Biochemist: A loop histidine stands out among the lysines and arginines of this site on small ribosomal subunit protein bS20, from Bacillota.

The target is: MANIKSALKRIDITKKQTLKNKSRKSEIKTYIKKFDLALAEKNLETANELLRTIDKRLKQATEHSVFHKNAASRKVSKLSKKLHDASTQA

The starting minibinder is: SKLIDLLRALIEEGQRLAALSYSQVKDDDETDEAYTGFSDKVDDAIEEFRADPSARKSEEAVRLLDRLQDVHAAANAQHDRIDEADARARRANQ

The two are predicted to dock like this:
């Protein structure tokens, strides 16, 4: 009885946070898709602007425990390398 | 019953991810996708629970979802440990 009421309370608290977290994840995924498209179109200026936005959104997501801080840093580094590689191809 | 089966399957998936050691990681992108994909499935299961008014009256569904949230936290903690191990390995190569 008490165990079930406590579980329902936690589930209800998580419900609101889960919707917000899902929106944050979806937004980041969308920006990464746009970044990859910009690189495929060789639009390096747009790709660089998107990388700055992705970095900002990932930092915000780690503040809300939506994304792991080291994984966020690693993801930004990998995207930055993609941009550098695209800039130096002949 | 479909929700119960889903919750049990996700608990098993989460337990495997919580037990994954850094030495077993072969591709960090695939590993990151496994953990983030699992988190997305947990979020979807919470949405399915919420969309079914009778699920709140099922003691089994409530207990399984509660346990799934604990397993999800354990999987996230393991993902952090894998990230820390990887960061240490990269520093050792500098």
């Amino acid at each position: 009885m008490a165990n079930i009421k406590s579980a329902l309370k936690r589930i209800d608290i998580t419900k609101k946070q889960t919707l917000k977290n899902k929106s944050r994840k979806s937004e980041i995924k969308t920006y990464i898709k746009k970044f990859d498209l910009a690189l495929a179109e060789k639009n390096l200026e747009t790709a660089n602007e998107l990388l700055r936005t992705i970095d900002k959104r990932l930092k915000q997501a780690t503040e809300h425990s939506v994304f792991h801080k080291n994984a966020a840093s690693r993801k930004v580094s990998k995207l930055s390398k993609k941009l550098h590689d695209a800039s130096t191809q002949a | 019953s479909k929700l119960i089966d889903l919750l049990r399957a996700l608990i098993e998936e989460g337990q495997r991810l919580a037990a994954l050691s850094y030495s077993q990681v072969k591709d960090d992108d695939e590993t990151d996708e496994a953990y983030t994909g699992f988190s997305d499935k947990v979020d979807d299961a919470i949405e399915e629970f919420r969309a079914d008014p009778s699920a709140r009256k099922s003691e089994e569904a409530v207990r399984l979802l509660d346990r799934l949230q604990d397993v999800h936290a354990a999987a996230n903690a393991q993902h952090d440990r894998i990230d820390e191990a990887d960061a240490r390995a990269r520093r050792a190569n500098q």

Structural biologist: All structures here, and all verdicts on binding, are computed rather than measured. Each step mutates the running best binder and is compared with it.

Biochemist: Should Asp43Tyr be considered a gain-of-binding variant?

Structural biologist: No, it is predicted to lose binding. Asp43, on binder helix 2, rests against target Thr18 and pairs with target Lys25. Tyrosine gives no reliable pose, perhaps because that charge pairing is gone.

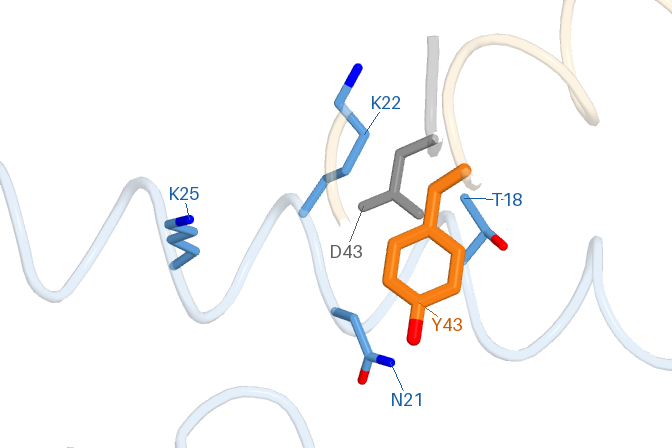
Asp43Tyr near target Thr18, Lys22 and Lys25, with the old side chain gray, the new one orange and target residues blue. These views use one predicted model apiece and draw its polar contacts as dashes; the text counts only contacts that most of the models share.

Biochemist: Tell me plainly whether Ile46Val helps or harms.

Structural biologist: It harms predicted binding. Ile46 only grazes target Thr14 and Thr18, yet valine leaves the placement uncertain. The contacts don't explain why.

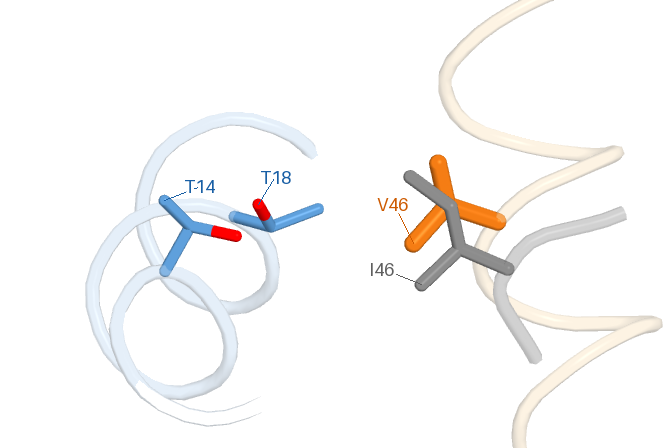
Ile46Val beside target Thr14 and Thr18.

Biochemist: How does binding shift, if at all, with Gln69Trp/Asp80Tyr/Arg90Tyr?

Structural biologist: Downward, in the model. On binder helix 4, Gln69 hydrogen-bonds to target Thr14, Asp80 does so to target His68, and Arg90 sits near the like-charged target Arg74. The aromatic replacements yield no dependable pose, and none can be blamed individually.

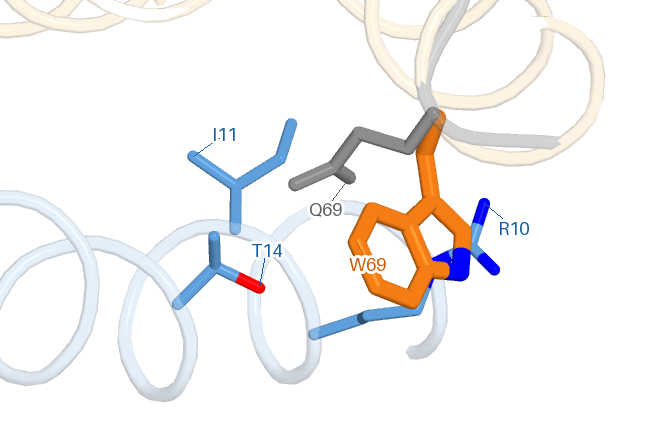
Gln69Trp, laid onto the earlier pose, with target Arg10, Ile11 and Thr14.

Biochemist: How would you characterise the impact of Asp40Tyr on the bound state?

Structural biologist: It is predicted to be destabilised. Asp40 bridges target Lys25 and Lys29. A neutral ring cannot replace those salt bridges, which may be why no clear pose emerges.

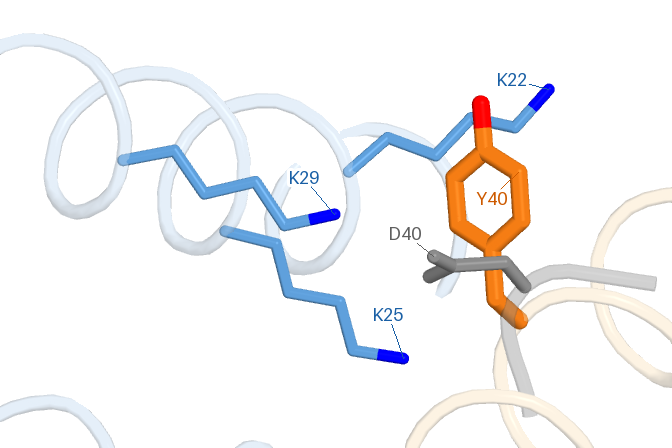
Asp40Tyr with target Lys22, Lys25 and Lys29.

Biochemist: Does Asp29Lys/Asp40His/Ile46Thr gain binding?

Structural biologist: No, it is expected to lose binding. Asp29's salt bridge to target Lys78 goes, as do Asp40's bridges, while position 46 turns polar. The pose is unresolved, plausibly because a less acidic binder suits this basic surface poorly.

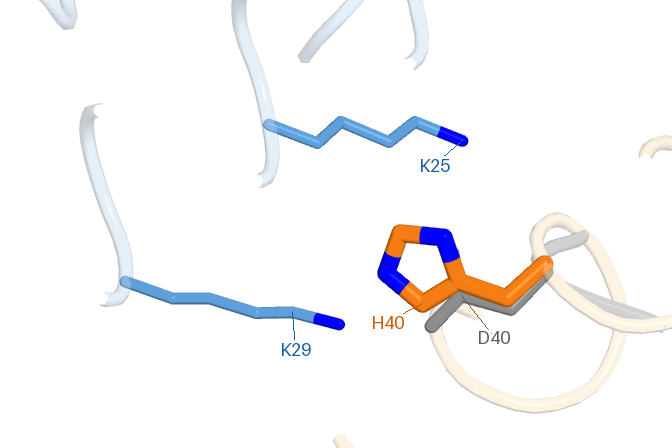
Asp40His, laid onto the earlier pose, with target Lys25 and Lys29.

Biochemist: Does Arg50Ser help or harm?

Structural biologist: It helps predicted binding greatly and becomes the running best. Arg50 presses a positive charge against target Lys15, whereas serine keeps the contact and presumably relieves the repulsion. Binder Asp43 and Glu47 also settle against target Lys22, and binder Ile46 against target Thr18.

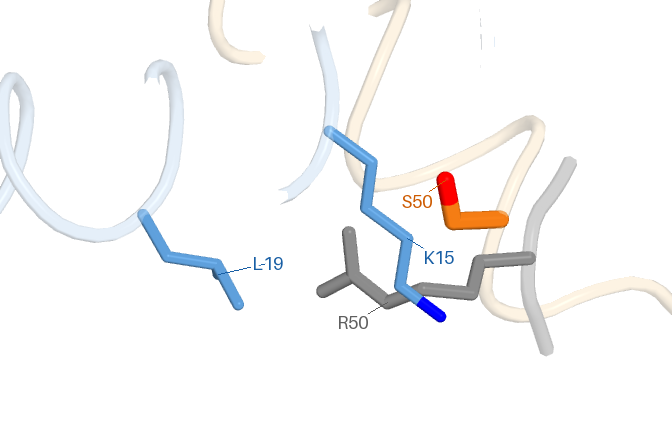
Arg50Ser beside target Lys15 and Leu19.

Biochemist: Which way, if any, does Asp44Tyr/Leu65Ile/Asp70Asn shift binding?

Structural biologist: Sharply downward, by prediction. Tyr44 gives up a salt bridge to target Lys22 and finds no steady partner. Ile65 still meets target Ile11, and Asn70 hydrogen-bonds to target Arg10, but binder Glu59 leaves target Ile4. The lost bridge is a plausible cause, though it isn't isolated.

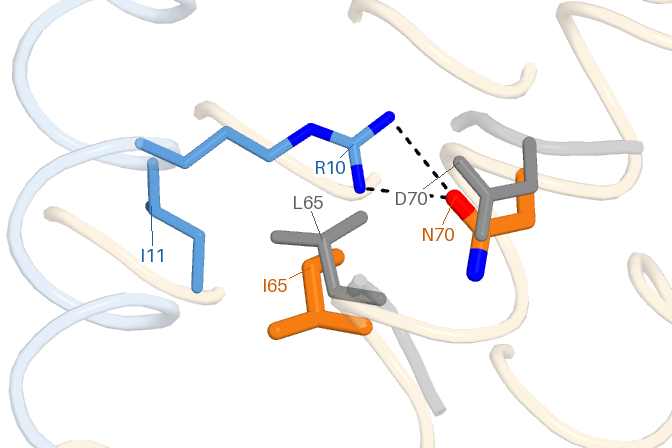
Leu65Ile and Asp70Asn with target Arg10 and Ile11.

Biochemist: What does Gln69Ile do to the bound state?

Structural biologist: Its computed stability is essentially unaltered, so the running best stays. A hydrogen bond to target Thr14 gives way to packing against target Arg10, Ile11 and Thr14, apparently an even trade.

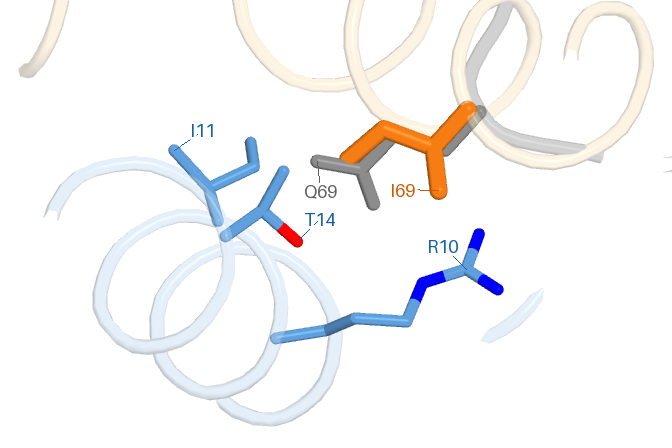
Gln69Ile with target Arg10, Ile11 and Thr14.

Biochemist: Is Asp43Lys/Glu59Lys/Leu65Phe a gain-of-binding variant?

Structural biologist: No, the predicted loss is large, with no trustworthy pose. Lysine replaces an acid paired with target Lys25, inviting repulsion. The other mutations alter side chains lying against target Ile4 and Ile11, so they may contribute too.

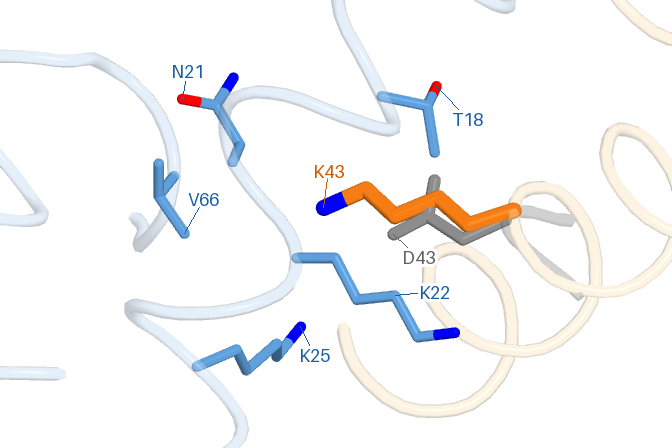
Asp43Lys near target Thr18, Lys22 and Lys25.

Biochemist: Plainly, does Asp28Met help or harm?

Structural biologist: Neither, really, in the model, so it isn't kept. Either side chain leans on target Arg74, and binder Asp29 loses its bridge to target Lys78 without evident net cost.

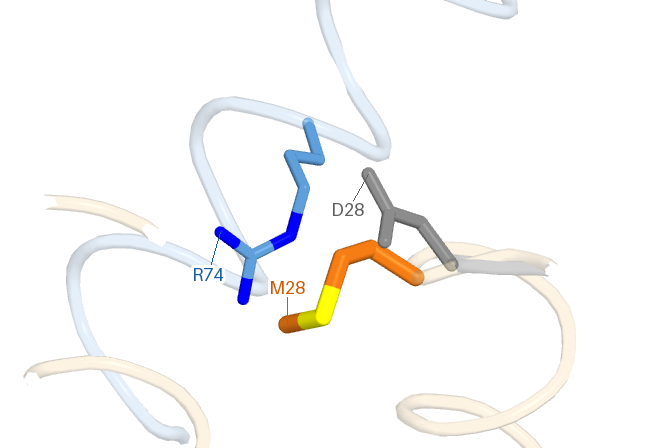
Asp28Met beside target Arg74.

Biochemist: Can you tell me how binding shifts with Thr36Glu/Gln69Ile/Asp80Gly?

Structural biologist: It is predicted to shift upward, making this the running best. Glu36 keeps threonine's contact with target Phe67 and adds a salt bridge to target Lys75. Ile69 packs as before. Gly80 hydrogen-bonds to target His68 through the backbone, and binder Asn76 gains hydrogen bonds to that histidine. Gln69Ile alone is neutral, suggesting the benefit needs at least one of the other mutations.

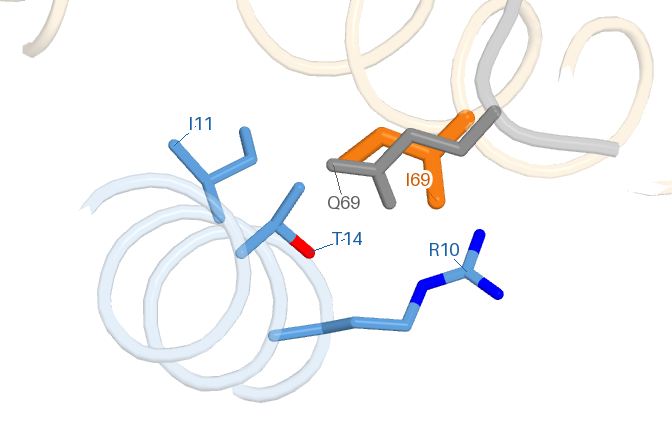
Gln69Ile among target Arg10, Ile11 and Thr14.

Biochemist: How does His79Glu affect the bound state?

Structural biologist: The modelled complex is destabilised. His79 lies against target His68, while glutamate merely brushes target Ala71. Binder Asn76 and Gly80 also lose their hydrogen bonds to the histidine, so the binder's ring may help organise this patch.

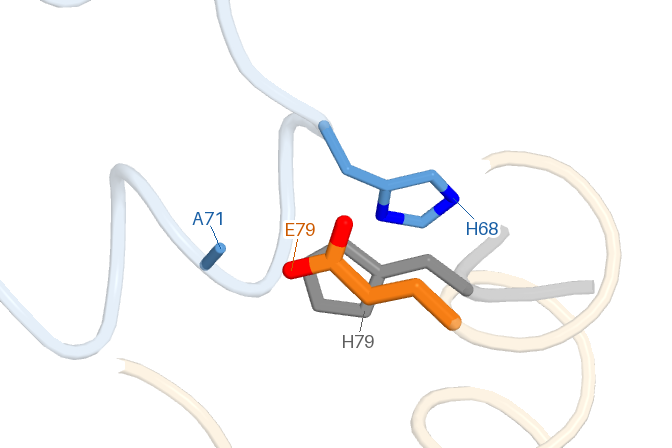
His79Glu with target His68 and Ala71.

Biochemist: Should Asp70Trp count as a gain?

Structural biologist: No, predicted binding is neutral, and it isn't adopted. Tryptophan forfeits the salt bridge to target Arg10 and makes no lasting contact, so that bridge seems dispensable.

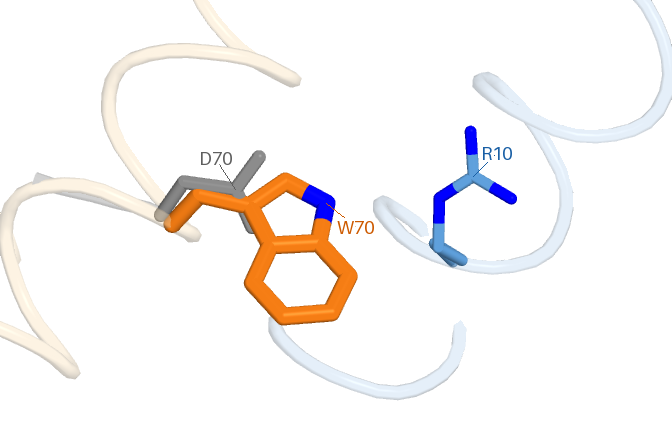
Asp70Trp beside target Arg10.

Biochemist: Is Val62Trp/Leu65Met/Ile69Thr helpful or harmful?

Structural biologist: Very harmful to predicted binding. Val62 fits against target Ile4 and Leu8, while binder Leu65 and Ile69 cover target Ile11. No convincing pose remains; added bulk, flexibility and polarity may together spoil this hydrophobic fit.

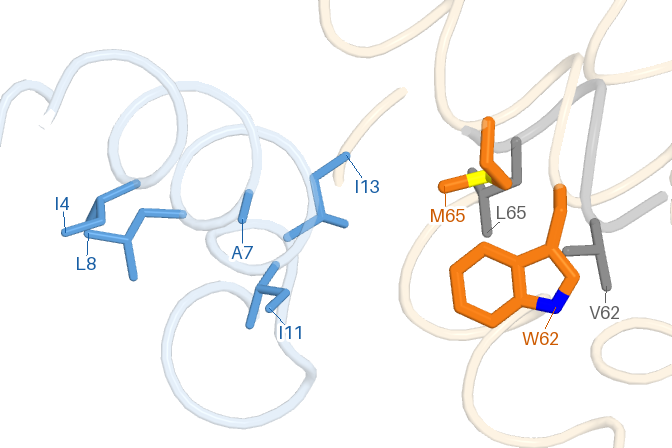
Val62Trp and Leu65Met with target Ile4, Ala7, Leu8 and Ile11.

Biochemist: Does binding shift with Val62Phe/Ile69Leu/Asp83Arg?

Structural biologist: Computed binding shifts far downward. Asp83 hydrogen-bonds to target Asn70 and Ala71 and pairs with target Arg74; arginine loses those bonds and brings like charges together. Phe62 trades target Ile4 for Ile11, and Leu69 retains only target Arg10. Both charge and shape could be responsible.

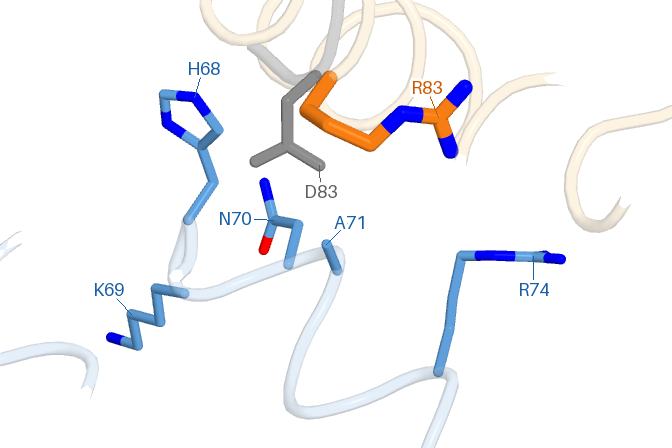
Asp83Arg near target His68, Asn70, Ala71 and Arg74.

Biochemist: What is the impact of Glu36Pro/Asp44Ser/Ser50Asp on the bound state?

Structural biologist: It is strongly destabilised in the prediction. Asp50 gains a salt bridge to target Lys15, but Pro36 lets go of target Phe67 and Lys75, and Ser44 of target Lys22. Proline may also distort binder helix 2.

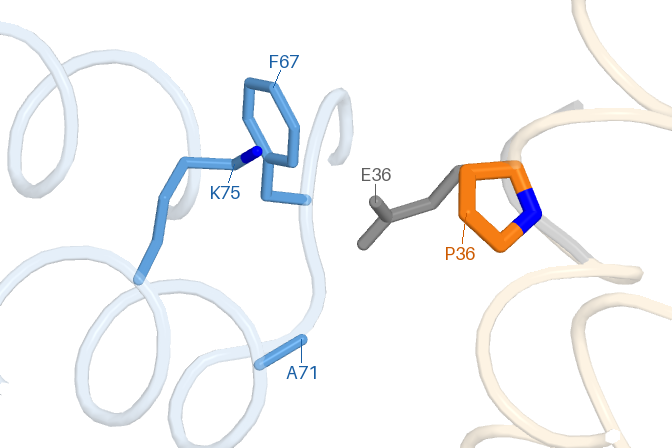
Glu36Pro with target Phe67, Ala71 and Lys75.

Biochemist: Does Glu36Trp gain binding?

Structural biologist: No, it is predicted to lose binding. Tryptophan touches target Phe67, Ala71 and Lys75 but cannot form glutamate's salt bridge. Although binder Glu33 picks up that lysine, charge at position 36 appears more useful than bulk.

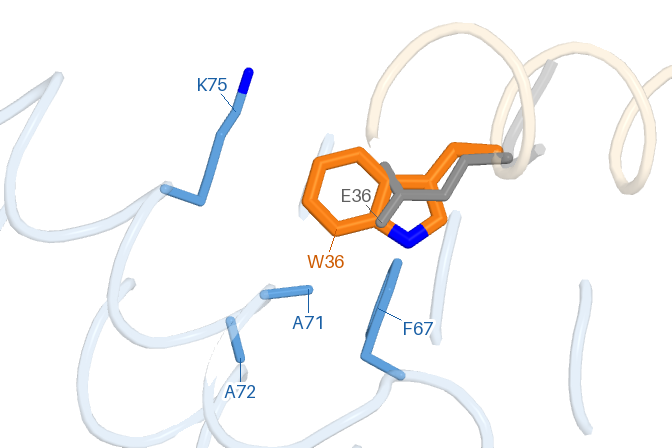
Glu36Trp with target Phe67, Ala71, Ala72 and Lys75.

Biochemist: On the present running best, does Asp28Met help or harm?

Structural biologist: It helps predicted binding and is carried forward. Methionine again takes aspartate's place against target Arg74, and binder Asp29 again loses its bridge to target Lys78. The contacts don't explain why this background responds differently.

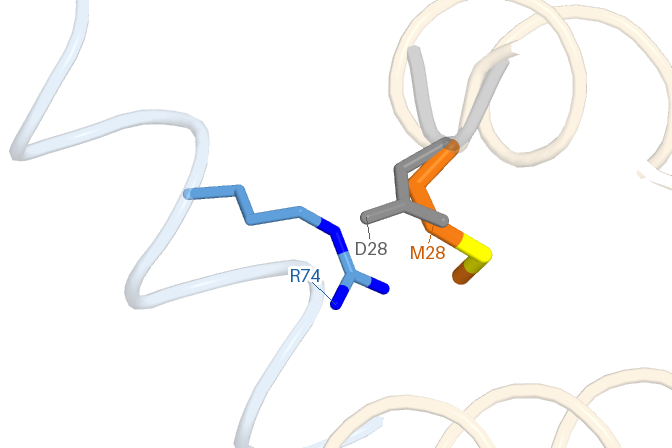
Asp28Met next to target Arg74.

Biochemist: How does binding shift, if at all, with Asp40Trp/Asp43Tyr/Asp86His?

Structural biologist: Downward, by prediction. The aromatic rings lie along target Lys22 and Lys25, but the salt bridges to target Lys25 and Lys29 vanish. His86 scarcely reaches target Arg74, the aspartate's former partner. Packing seemingly fails to repay the lost charge pairs.

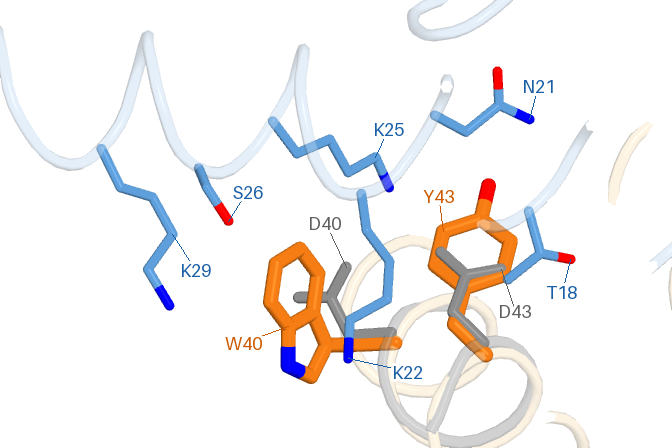
Asp43Tyr and Asp40Trp with target Thr18, Lys22, Lys25 and Lys29.

Biochemist: Which design is best overall?

Structural biologist: The one carrying Asp28Met/Thr36Glu/Arg50Ser/Gln69Ile/Asp80Gly, predicted to bind far better than the start.

Its sequence is: SKLIDLLRALIEEGQRLAALSYSQVKDMDETDEAYEGFSDKVDDAIEEFSADPSARKSEEAVRLLDRLIDVHAAANAQHGRIDEADARARRANQ

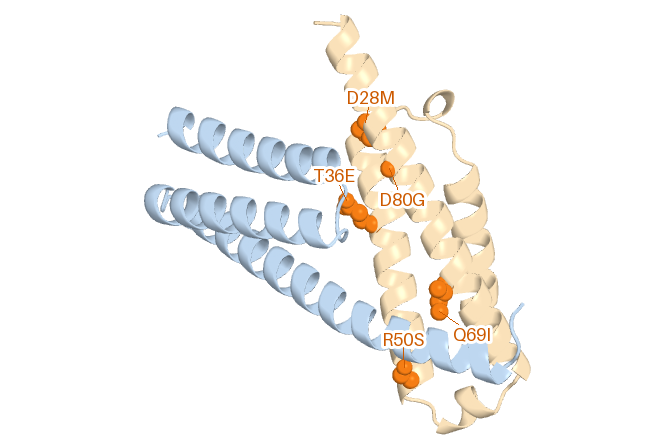
The whole final complex, with the target pale blue, the binder pale orange and side chains that differ from the start as orange spheres.

Biochemist: What does this target want from a binder?

Structural biologist: The predictions favour acids facing its positive charges: binder Asp40, Asp43 and Asp44 along target Lys22, Lys25 and Lys29, binder Glu36 at target Lys75, and binder Asp32, Asp83 and Asp86 around target Arg74. Single mutations support this at binder positions 36, 40 and 43, whereas the acid at 70 looks optional. Opposite target Lys15, serine at binder position 50 is much preferred to arginine.

They also favour modest aliphatic side chains at binder positions 62 and 65, over target Ile4, Leu8 and Ile11, with isoleucine or glutamine at binder position 69. Binder Asn76, His79 and Gly80 hold target His68, while the benefit of binder Met28 depends on its background. They argue against placing positive charges beside the target's own, swapping the central acids for aromatics, crowding the hydrophobic patch, or putting proline in helix 2.